# Fitting an antibody to a PBP domain

The surface we are looking at is a patch of helix and loop on a PBP domain-containing protein from Oceanospirillales. It offers tyrosines, arginines, an alanine and a glutamate, and an antibody Fv covers it with loops from both chains. Every structure and binding outcome you will meet here is computed, and none has been measured.

Here is the target: MHPIWRSLPLILLLMLLTRSGALYAEQTQIIAHPGVPVSYLSFQQLKAIFTSKQSVWPTGERISLFVLPASHPLQKAFCAEQMRLYCYQLERSWQRLLYSGFGTPPQQVEDERQLVQKVASTPGAIGFARKDYVDTQIKIIRVR

Here is the starting antibody: VH: EVQLVESGGGLIQPGGSLRLSCAASGLTVSDYFMHWVRQAPGKGLEWVSVLVPSGFAYYADSVKGRFTISRNNSKNTLYLQMNSLRAEDTAIYYCARDDEGAFESWGQGTLVTVSS VL: DIQMTQSPSSVSASVGDRVTITCRASQGIYNDLAWYQQKPGKAPQLLIYAASNLFSGVPPRFSGSGSGTDFTLTITSLQPEDFASYYCQQSYSLSSWTFGGGTKVEIK

Predicted complex (target, then binder):
């Protein structure tokens, strides 16, 4: 009998290694400070918040908006998935509000870890993270 | 290396239906704005439809209500379902990957002929 | 929909010539405009994005300019491989991506 059994572990290991990457695109979720008074947002409410057209929560508490640089892959994923637009179009909407003297542009941080930390530590804060990001000090907002 | 390969074109009678496929490799279809663009023989380019990462779709007025863009993420394939075909739908159909409003990658196209 | 009016519809030129193609949008589109080259029997290829940025691998004899409603593609010294059709396309609209009618650059 040829040692067929010796080759099976290697083939199985190679198959496992080749199968580890069968996943889809980066998905995002909306995160908020635990004290934020809502647990869900409509698409239209999300757009109003992230375009800075809505600056307060229903309770009157100010919204603190945190984002990543437009070049960051997670920011691009957020713009396409949650906002259904190019990131430069979102930035253009913020620039219009700034020029008018009305509204505050979002606060930009360097990476996802900083974004999550700012959201967890800032009352009224909202941002985003990868769908598989786990942190007990943030609230997940459902988008309906 | 990004590759987009269209298929499913052919000859069909007016009023018929046809489904085009765009198999992608080197990119994940659900990460991008994915487009269909067509070109009638001897004519210019005409945008047809887009599917955004969220699954929302937009259509050119000329195809609204007749065409449906979709994808199968497990097959990494974009589709265009074309119903109620007309002679003016005769064209080469390209799929294209959008990056920030510019179509950086294109397939080779598939010919759809709707003969009266 | 935003209408893209491209002119001329064709131009006859010789190798070494300067060729200018214009594209006009029916409303302001900022710099949300791309230019494509298409050779007979081939798919289009991106030349210029965001009105003036040269896409990777595109020769520097190609340039784009303009903003708002009026845009220009310029080839500063036409080469044999540049005889092709050229298209502009807007991406400003949130619901449509319209092309210009095209310009065929032909050998004189």
């Amino acid at each position: 009998m040829h040692p067929i059994w010796r080759s099976l572990p290697l083939i199985l290991l190679l198959m496992l290694l080749t199968r580890s990457g069968a996943l889809y695109a980066e998905q995002t979720q909306i995160i908020a400070h635990p004290g934020v008074p809502v647990s869900y947002l409509s698409f239209q409410q999300l757009k109003a918040i992230f375009t800075s057209k809505q600056s307060v929560w229903p309770t009157g508490e100010r919204i603190s908006l945190f984002v990543l640089p437009a070049s960051h892959p997670l920011q691009k994923a957020f713009c396409a998935e949650q906002m259904r637009l190019y990131c430069y179009q979102l930035e253009r909407s913020w620039q219009r509000l700034l020029y008018s003297g009305f509204g505050t542009p979002p606060q930009q941080v360097e990476d996802e870890r900083q974004l999550v930390q700012k959201v967890a530590s800032t009352p009224g804060a909202i941002g985003f993270a990868r769908k598989d990001y786990v942190d007990t000090q943030i609230k997940i907002i459902r988008v309906r | 290396e990004v590759q987009l390969v269209e298929s499913g074109g052919g000859l069909i009678q007016p009023g018929g239906s046809l489904r085009l496929s765009c198999a992608a490799s080197g990119l994940t279809v659900s990460d991008y704005f994915m487009h269909w663009v067509r070109q009638a023989p001897g004519k210019g380019l005409e945008w047809v439809s887009v599917l955004v990462p969220s699954g929302f779709a937009y259509y050119a007025d000329s195809v609204k209500g007749r065409f449906t863009i979709s994808r199968n993420n497990s097959k990494n394939t974009l589709y265009l379902q074309m119903n109620s075909l007309r002679a003016e739908d005769t064209a080469i159909y390209y799929c294209a990957r959008d990056d920030e409003g510019a179509f950086e990658s294109w397939g080779q196209g598939t010919l759809v002929t709707v003969s009266s | 929909d935003i209408q893209m009016t491209q002119s001329p519809s064709s131009v006859s030129a010789s190798v070494g010539d300067r060729v200018t193609i214009t594209c006009r949008a029916s409303q302001g589109i900022y710099n949300d405009l791309a230019w494509y080259q298409q050779k007979p029997g081939k798919a289009p290829q991106l030349l210029i994005y965001a009105a003036s940025n040269l896409f990777s691998g595109v020769p520097p004899r190609f340039s784009g300019s303009g903003s708002g409603t009026d845009f220009t593609l310029t080839i500063t010294s036409l080469q044999p491989e540049d005889f092709a059709s050229y298209y502009c396309q807007q991406s400003y609209s949130l619901s449509s991506w319209t092309f210009g009618g095209g310009t065929k650059v032909e050998i004189k």

Numbering is sequential along each chain. Antibody residues carry VH or VL, and unprefixed residues belong to the target. Each variant is built on, and compared with, the working design, our best so far.

## Around target Y86 and R92

We begin with VH D98→Y in CDR-H3, where the aspartate lies against Y86 and hydrogen-bonds to it. This variant's predicted affinity sinks below that of the starting design. No reliable pose emerges, but a bulky ring may simply not fit where the short aspartate does.

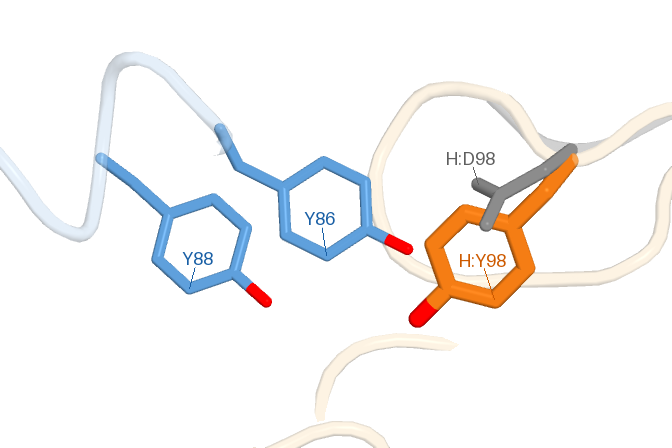
VH D98→Y is overlaid on the earlier pose near Y86 and Y88, with the old side chain gray, the new one orange and target residues blue. Here and below, any dashes link polar atoms that lie close in one sampled model; a bond that most other predictions lack is treated as absent in the text.

VL D32→E lengthens a CDR-L1 aspartate that touches Y88 and forms a salt bridge with R92. In terms of predicted binding, the mutation makes the antibody inferior to the working design. Its placement is uncertain, but since the charge is preserved, reach and geometry probably matter.

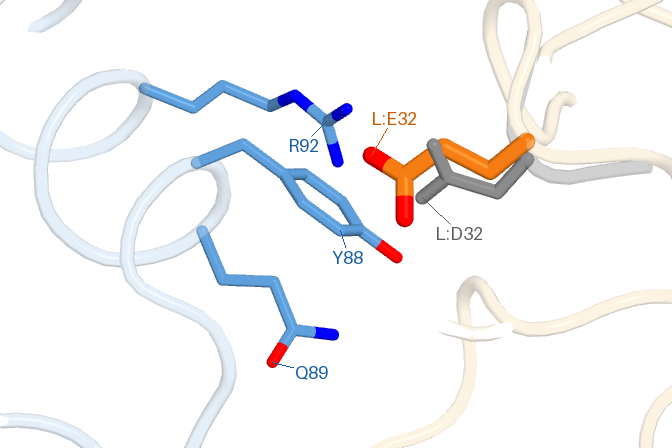
VL D32→E is overlaid on the earlier pose beside Y88, Q89 and R92.

Now take VH P53→A/VH D98→Y/VL L94→T. The proline rests on A80, the aspartate holds Y86, and the leucine grazes Q89. Carrying these mutations, the antibody is expected to attach less firmly. We get no dependable pose. The tyrosine substitution already hurt alone, so we cannot judge the other two.

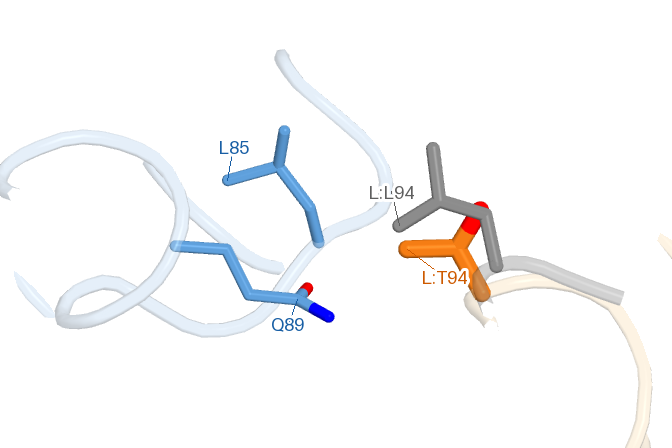
VL L94→T is overlaid on the earlier pose near L85 and Q89.

VH F33→S removes a CDR-H1 ring that sits against A80 and Y86. Modelled binding comes out weaker than for the working design. The pose is unresolved, but serine is presumably too small to cover that surface.

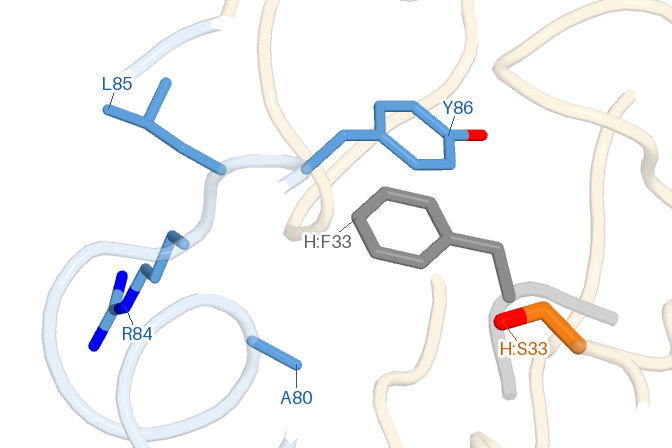
VH F33→S is shown with A80, R84, L85 and Y86.

## CDR-L3 and the neighboring VH loops

VL Y92→L changes a CDR-L3 residue whose backbone hydrogen-bonds to Q89. The variant's predicted affinity rises far above that of the working design, and we carry it forward.

That backbone bond survives while the antibody shifts on the target. VH V52 now meets A80, VH S54 hydrogen-bonds to E81, and VH F56 moves from R84 to E81. Meanwhile, VL D32 stops packing against Y88, and VL W97 loses its hydrogen bond to Y86. The benefit seems indirect, with the smaller side chain perhaps letting CDR-H2 settle better.

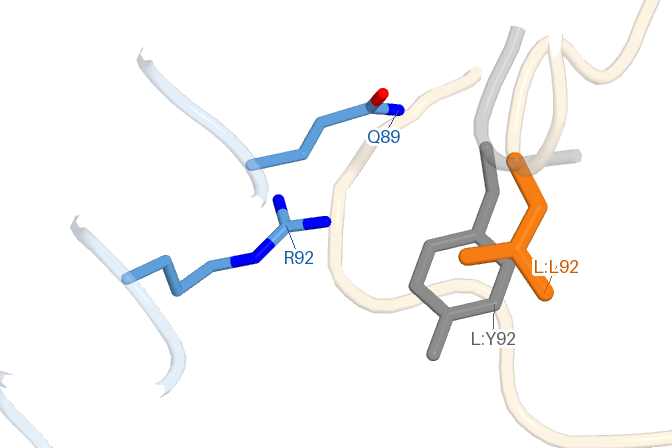
VL Y92→L is shown near Q89 and R92, with the old antibody laid onto the new pose.

VH Y58→F takes the hydroxyl from a CDR-H2 tyrosine that leans on R84 and hydrogen-bonds to the backbone of A80 and E81. For binding, this is predicted to leave the antibody on par with the working design, which stays unchanged. The ring still meets R84, but those hydrogen bonds go. VL S93 gains a bond to the R84 backbone, while VL D32 loses one to Y88. The hydroxyl appears dispensable.

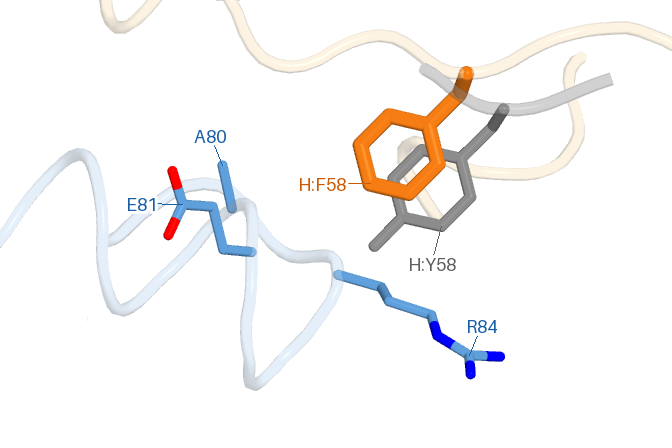
VH Y58→F is shown with A80, E81 and R84.

VL S95→W enlarges a CDR-L3 serine that only brushes R84. With tryptophan here, the antibody is expected to hold on less firmly. The new ring reaches A80 and R84, and VL W97 trades packing on Y86 for a hydrogen bond. However, the backbone bonds from VH E100 to Y88 and from VL L92 to Q89 disappear. The bulk probably displaces the surrounding loops.

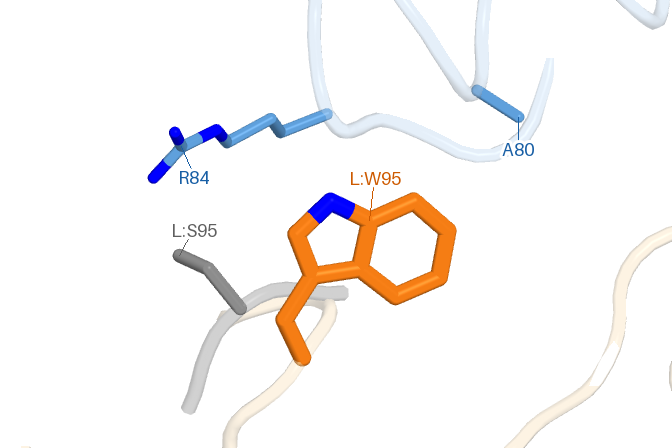
VL S95→W is shown beside A80 and R84.

VH F33→Y adds a hydroxyl to the ring contacting A80 and Y86. Computed binding comes out about equal, so we keep the working design. The tyrosine retains Y86 but leaves A80. Elsewhere, VH S54 bonds to Q27, VH F56 reaches E26 and VL S93 bonds to the R84 backbone, while VL D32 loses its bond to Y88. These changes may roughly cancel.

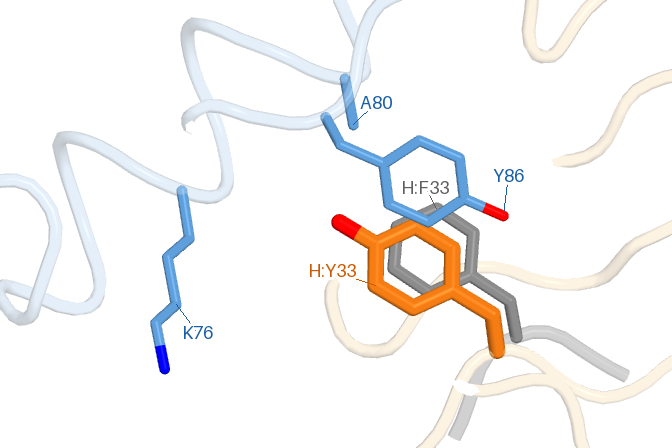
VH F33→Y is shown with K76, A80 and Y86.

VH F56→M replaces the CDR-H2 ring lying against E81. This variant's modelled affinity falls below that of the working design. Methionine touches both E26 and E81, and the pose moves. A flexible chain may support this edge less well than a flat ring, even while reaching more of it.

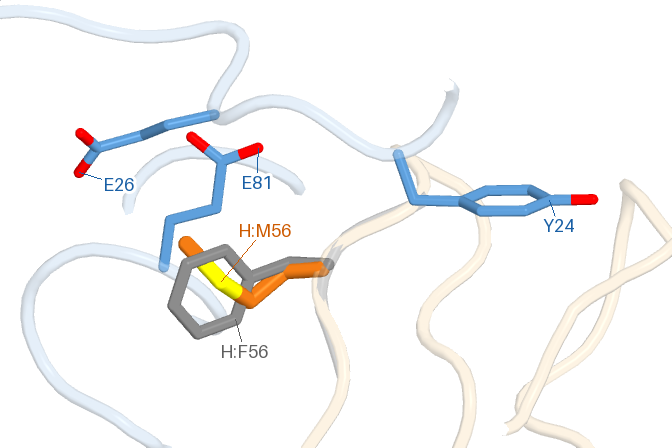
VH F56→M is shown near Y24, E26 and E81, with the old antibody laid onto the new pose.

Consider VL L94→N. In the working design's pose, this leucine nestles among A80, R84, L85 and Y86, and its backbone hydrogen-bonds to that of R84. In predicted binding, the mutation makes the antibody far inferior. No trustworthy pose results. Asparagine is similar in size but polar, so it likely cannot replace leucine's hydrophobic packing.

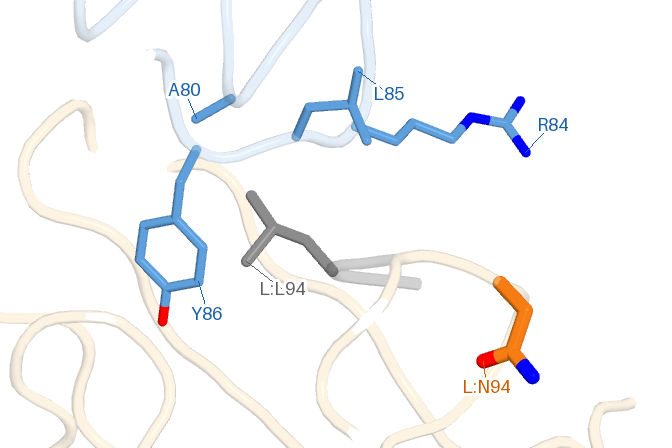
VL L94→N is overlaid on the earlier pose among A80, R84, L85 and Y86.

VH F33→Y/VH Y58→F/VH A102→G alters the ring on A80 and Y86, the tyrosine contacting A80, E81 and R84, and a CDR-H3 alanine with no lasting target contact. Carrying all three, the antibody is predicted to attach more firmly, and it becomes our working design.

The rings keep Y86 and R84 respectively, and the glycine makes no stable contact either. VH S54 gains Q27 and A77, VH F56 gains E26, and VL D32 loses its bond to Y88. Each ring mutation was neutral alone. Glycine might help the loop relax, or the rings might cooperate, but this variant cannot tell us which.

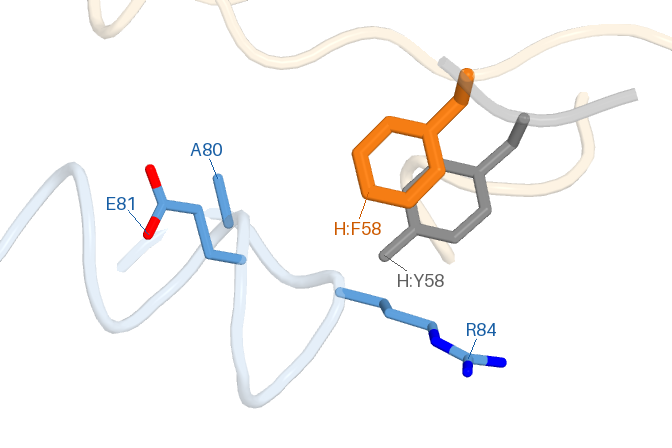
VH Y58→F, from the combined variant, is shown with A80, E81 and R84.

## The target's arginines and the rings around Y86

VL D32→A removes the carboxylate that hydrogen-bonds to Q89 and pairs with R92. Predicted binding comes out far weaker than for the working design, and the pose is uncertain. Recall that glutamate also fared worse here, so the site probably needs both the charge and the short reach of aspartate.

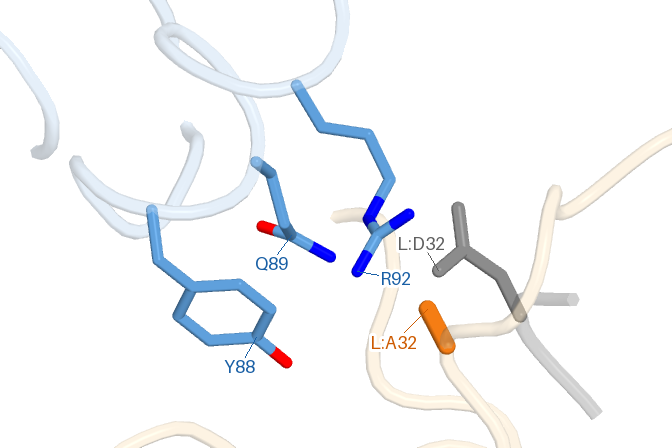
VL D32→A is shown with Y88, Q89 and R92.

Next is VH D98→S/VL Y30→D/VL S95→D. The aspartate packs and hydrogen-bonds with Y86, the CDR-L1 tyrosine lies against R92 and R96, and the serine skims R84. In modelled binding, this variant is on par with the working design, and we do not adopt it.

VH S98 keeps only the hydrogen bond. VL D30 forms salt bridges with R92 and R96, as VL D95 does with R84. Exposed charge pairs may barely repay the cost of shedding water, or lost packing may offset them.

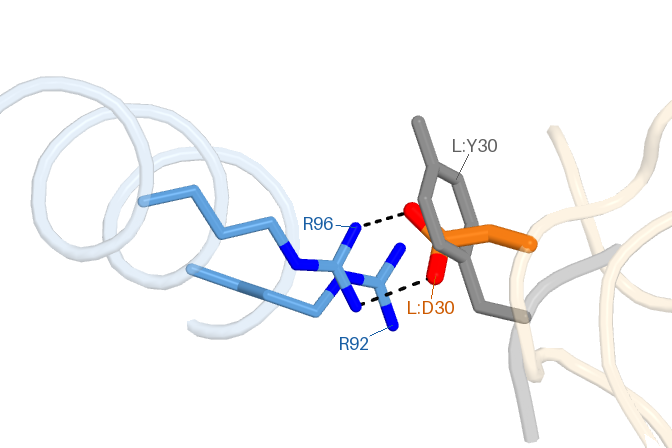
VL Y30→D is shown beside R92 and R96.

VH Y33→V/VH F56→V/VH F58→V replaces the rings on Y86, on E26 and E81, and on R84, respectively. With these valines, the antibody is expected to grip less firmly. VH V33 loses steady contact, VH V56 keeps only E81, and VH V58 hardly reaches R84. Other contacts rearrange, including the loss of VH V52 from A80. Valine seems too short, though we cannot blame any one position.

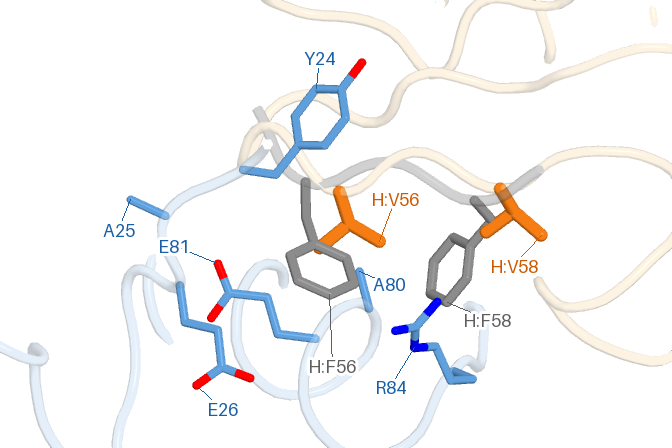
VH F56→V/VH F58→V is shown with target residues including E26, E81 and R84.

VL W97→I shrinks a CDR-L3 side chain that presses against Y86. The variant's predicted affinity rises above that of the working design, and we keep it. Isoleucine only grazes Y86, while VL D32 regains its hydrogen bond to Y88. Reduced crowding is plausible, but the contacts do not fully explain the gain.

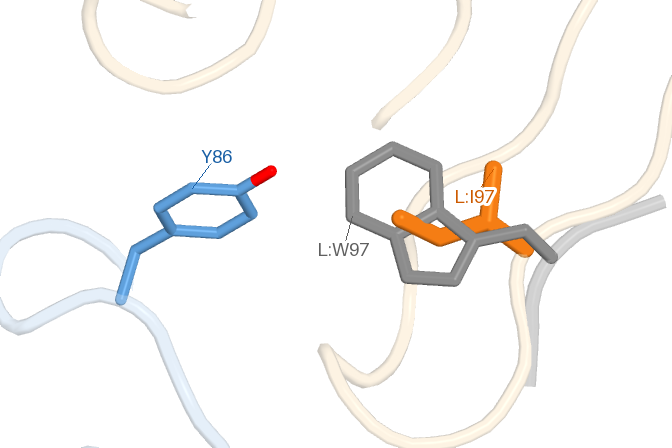
VL W97→I is shown beside Y86.

## The whole interface

Our best design overall carries VH F33→Y/VH Y58→F/VH A102→G/VL Y92→L/VL W97→I. It is predicted to bind far better than the start, with a confidently modelled interface.

Here is its sequence: VH: EVQLVESGGGLIQPGGSLRLSCAASGLTVSDYYMHWVRQAPGKGLEWVSVLVPSGFAFYADSVKGRFTISRNNSKNTLYLQMNSLRAEDTAIYYCARDDEGGFESWGQGTLVTVSS VL: DIQMTQSPSSVSASVGDRVTITCRASQGIYNDLAWYQQKPGKAPQLLIYAASNLFSGVPPRFSGSGSGTDFTLTITSLQPEDFASYYCQQSLSLSSITFGGGTKVEIK

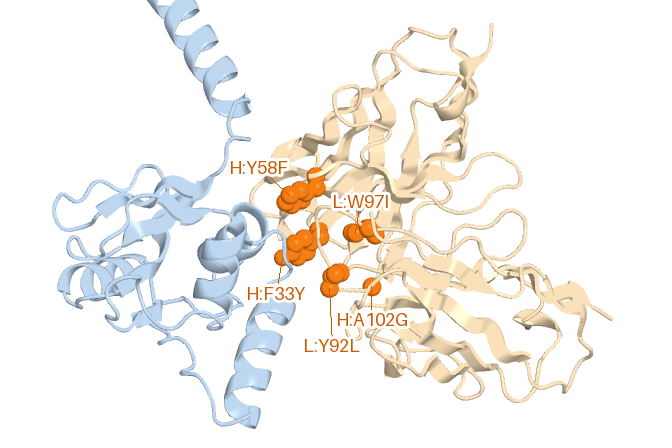
The final complex has the target in pale blue, the antibody in pale orange and the mutated side chains as orange spheres.

So what does this target want? The predictions favor a short acid at VL 32 facing R92, and a hydrophobic leucine at VL 94 among A80, R84, L85 and Y86. They favor aromatic rings at VH 33, 56 and 58, against Y86, E81 and R84 respectively, and a small hydrogen-bonding residue at VH 98. At VL 92 and 97, they prefer aliphatic side chains to the original large rings. Glycine at VH 102 is supported only in combination.

They argue against bulk at VH 98 or VL 95, against trimming the VH rings, and above all against removing the charge at VL 32 or making VL 94 polar. Extra contacts, even salt bridges to the arginines, do not by themselves promise stronger predicted binding.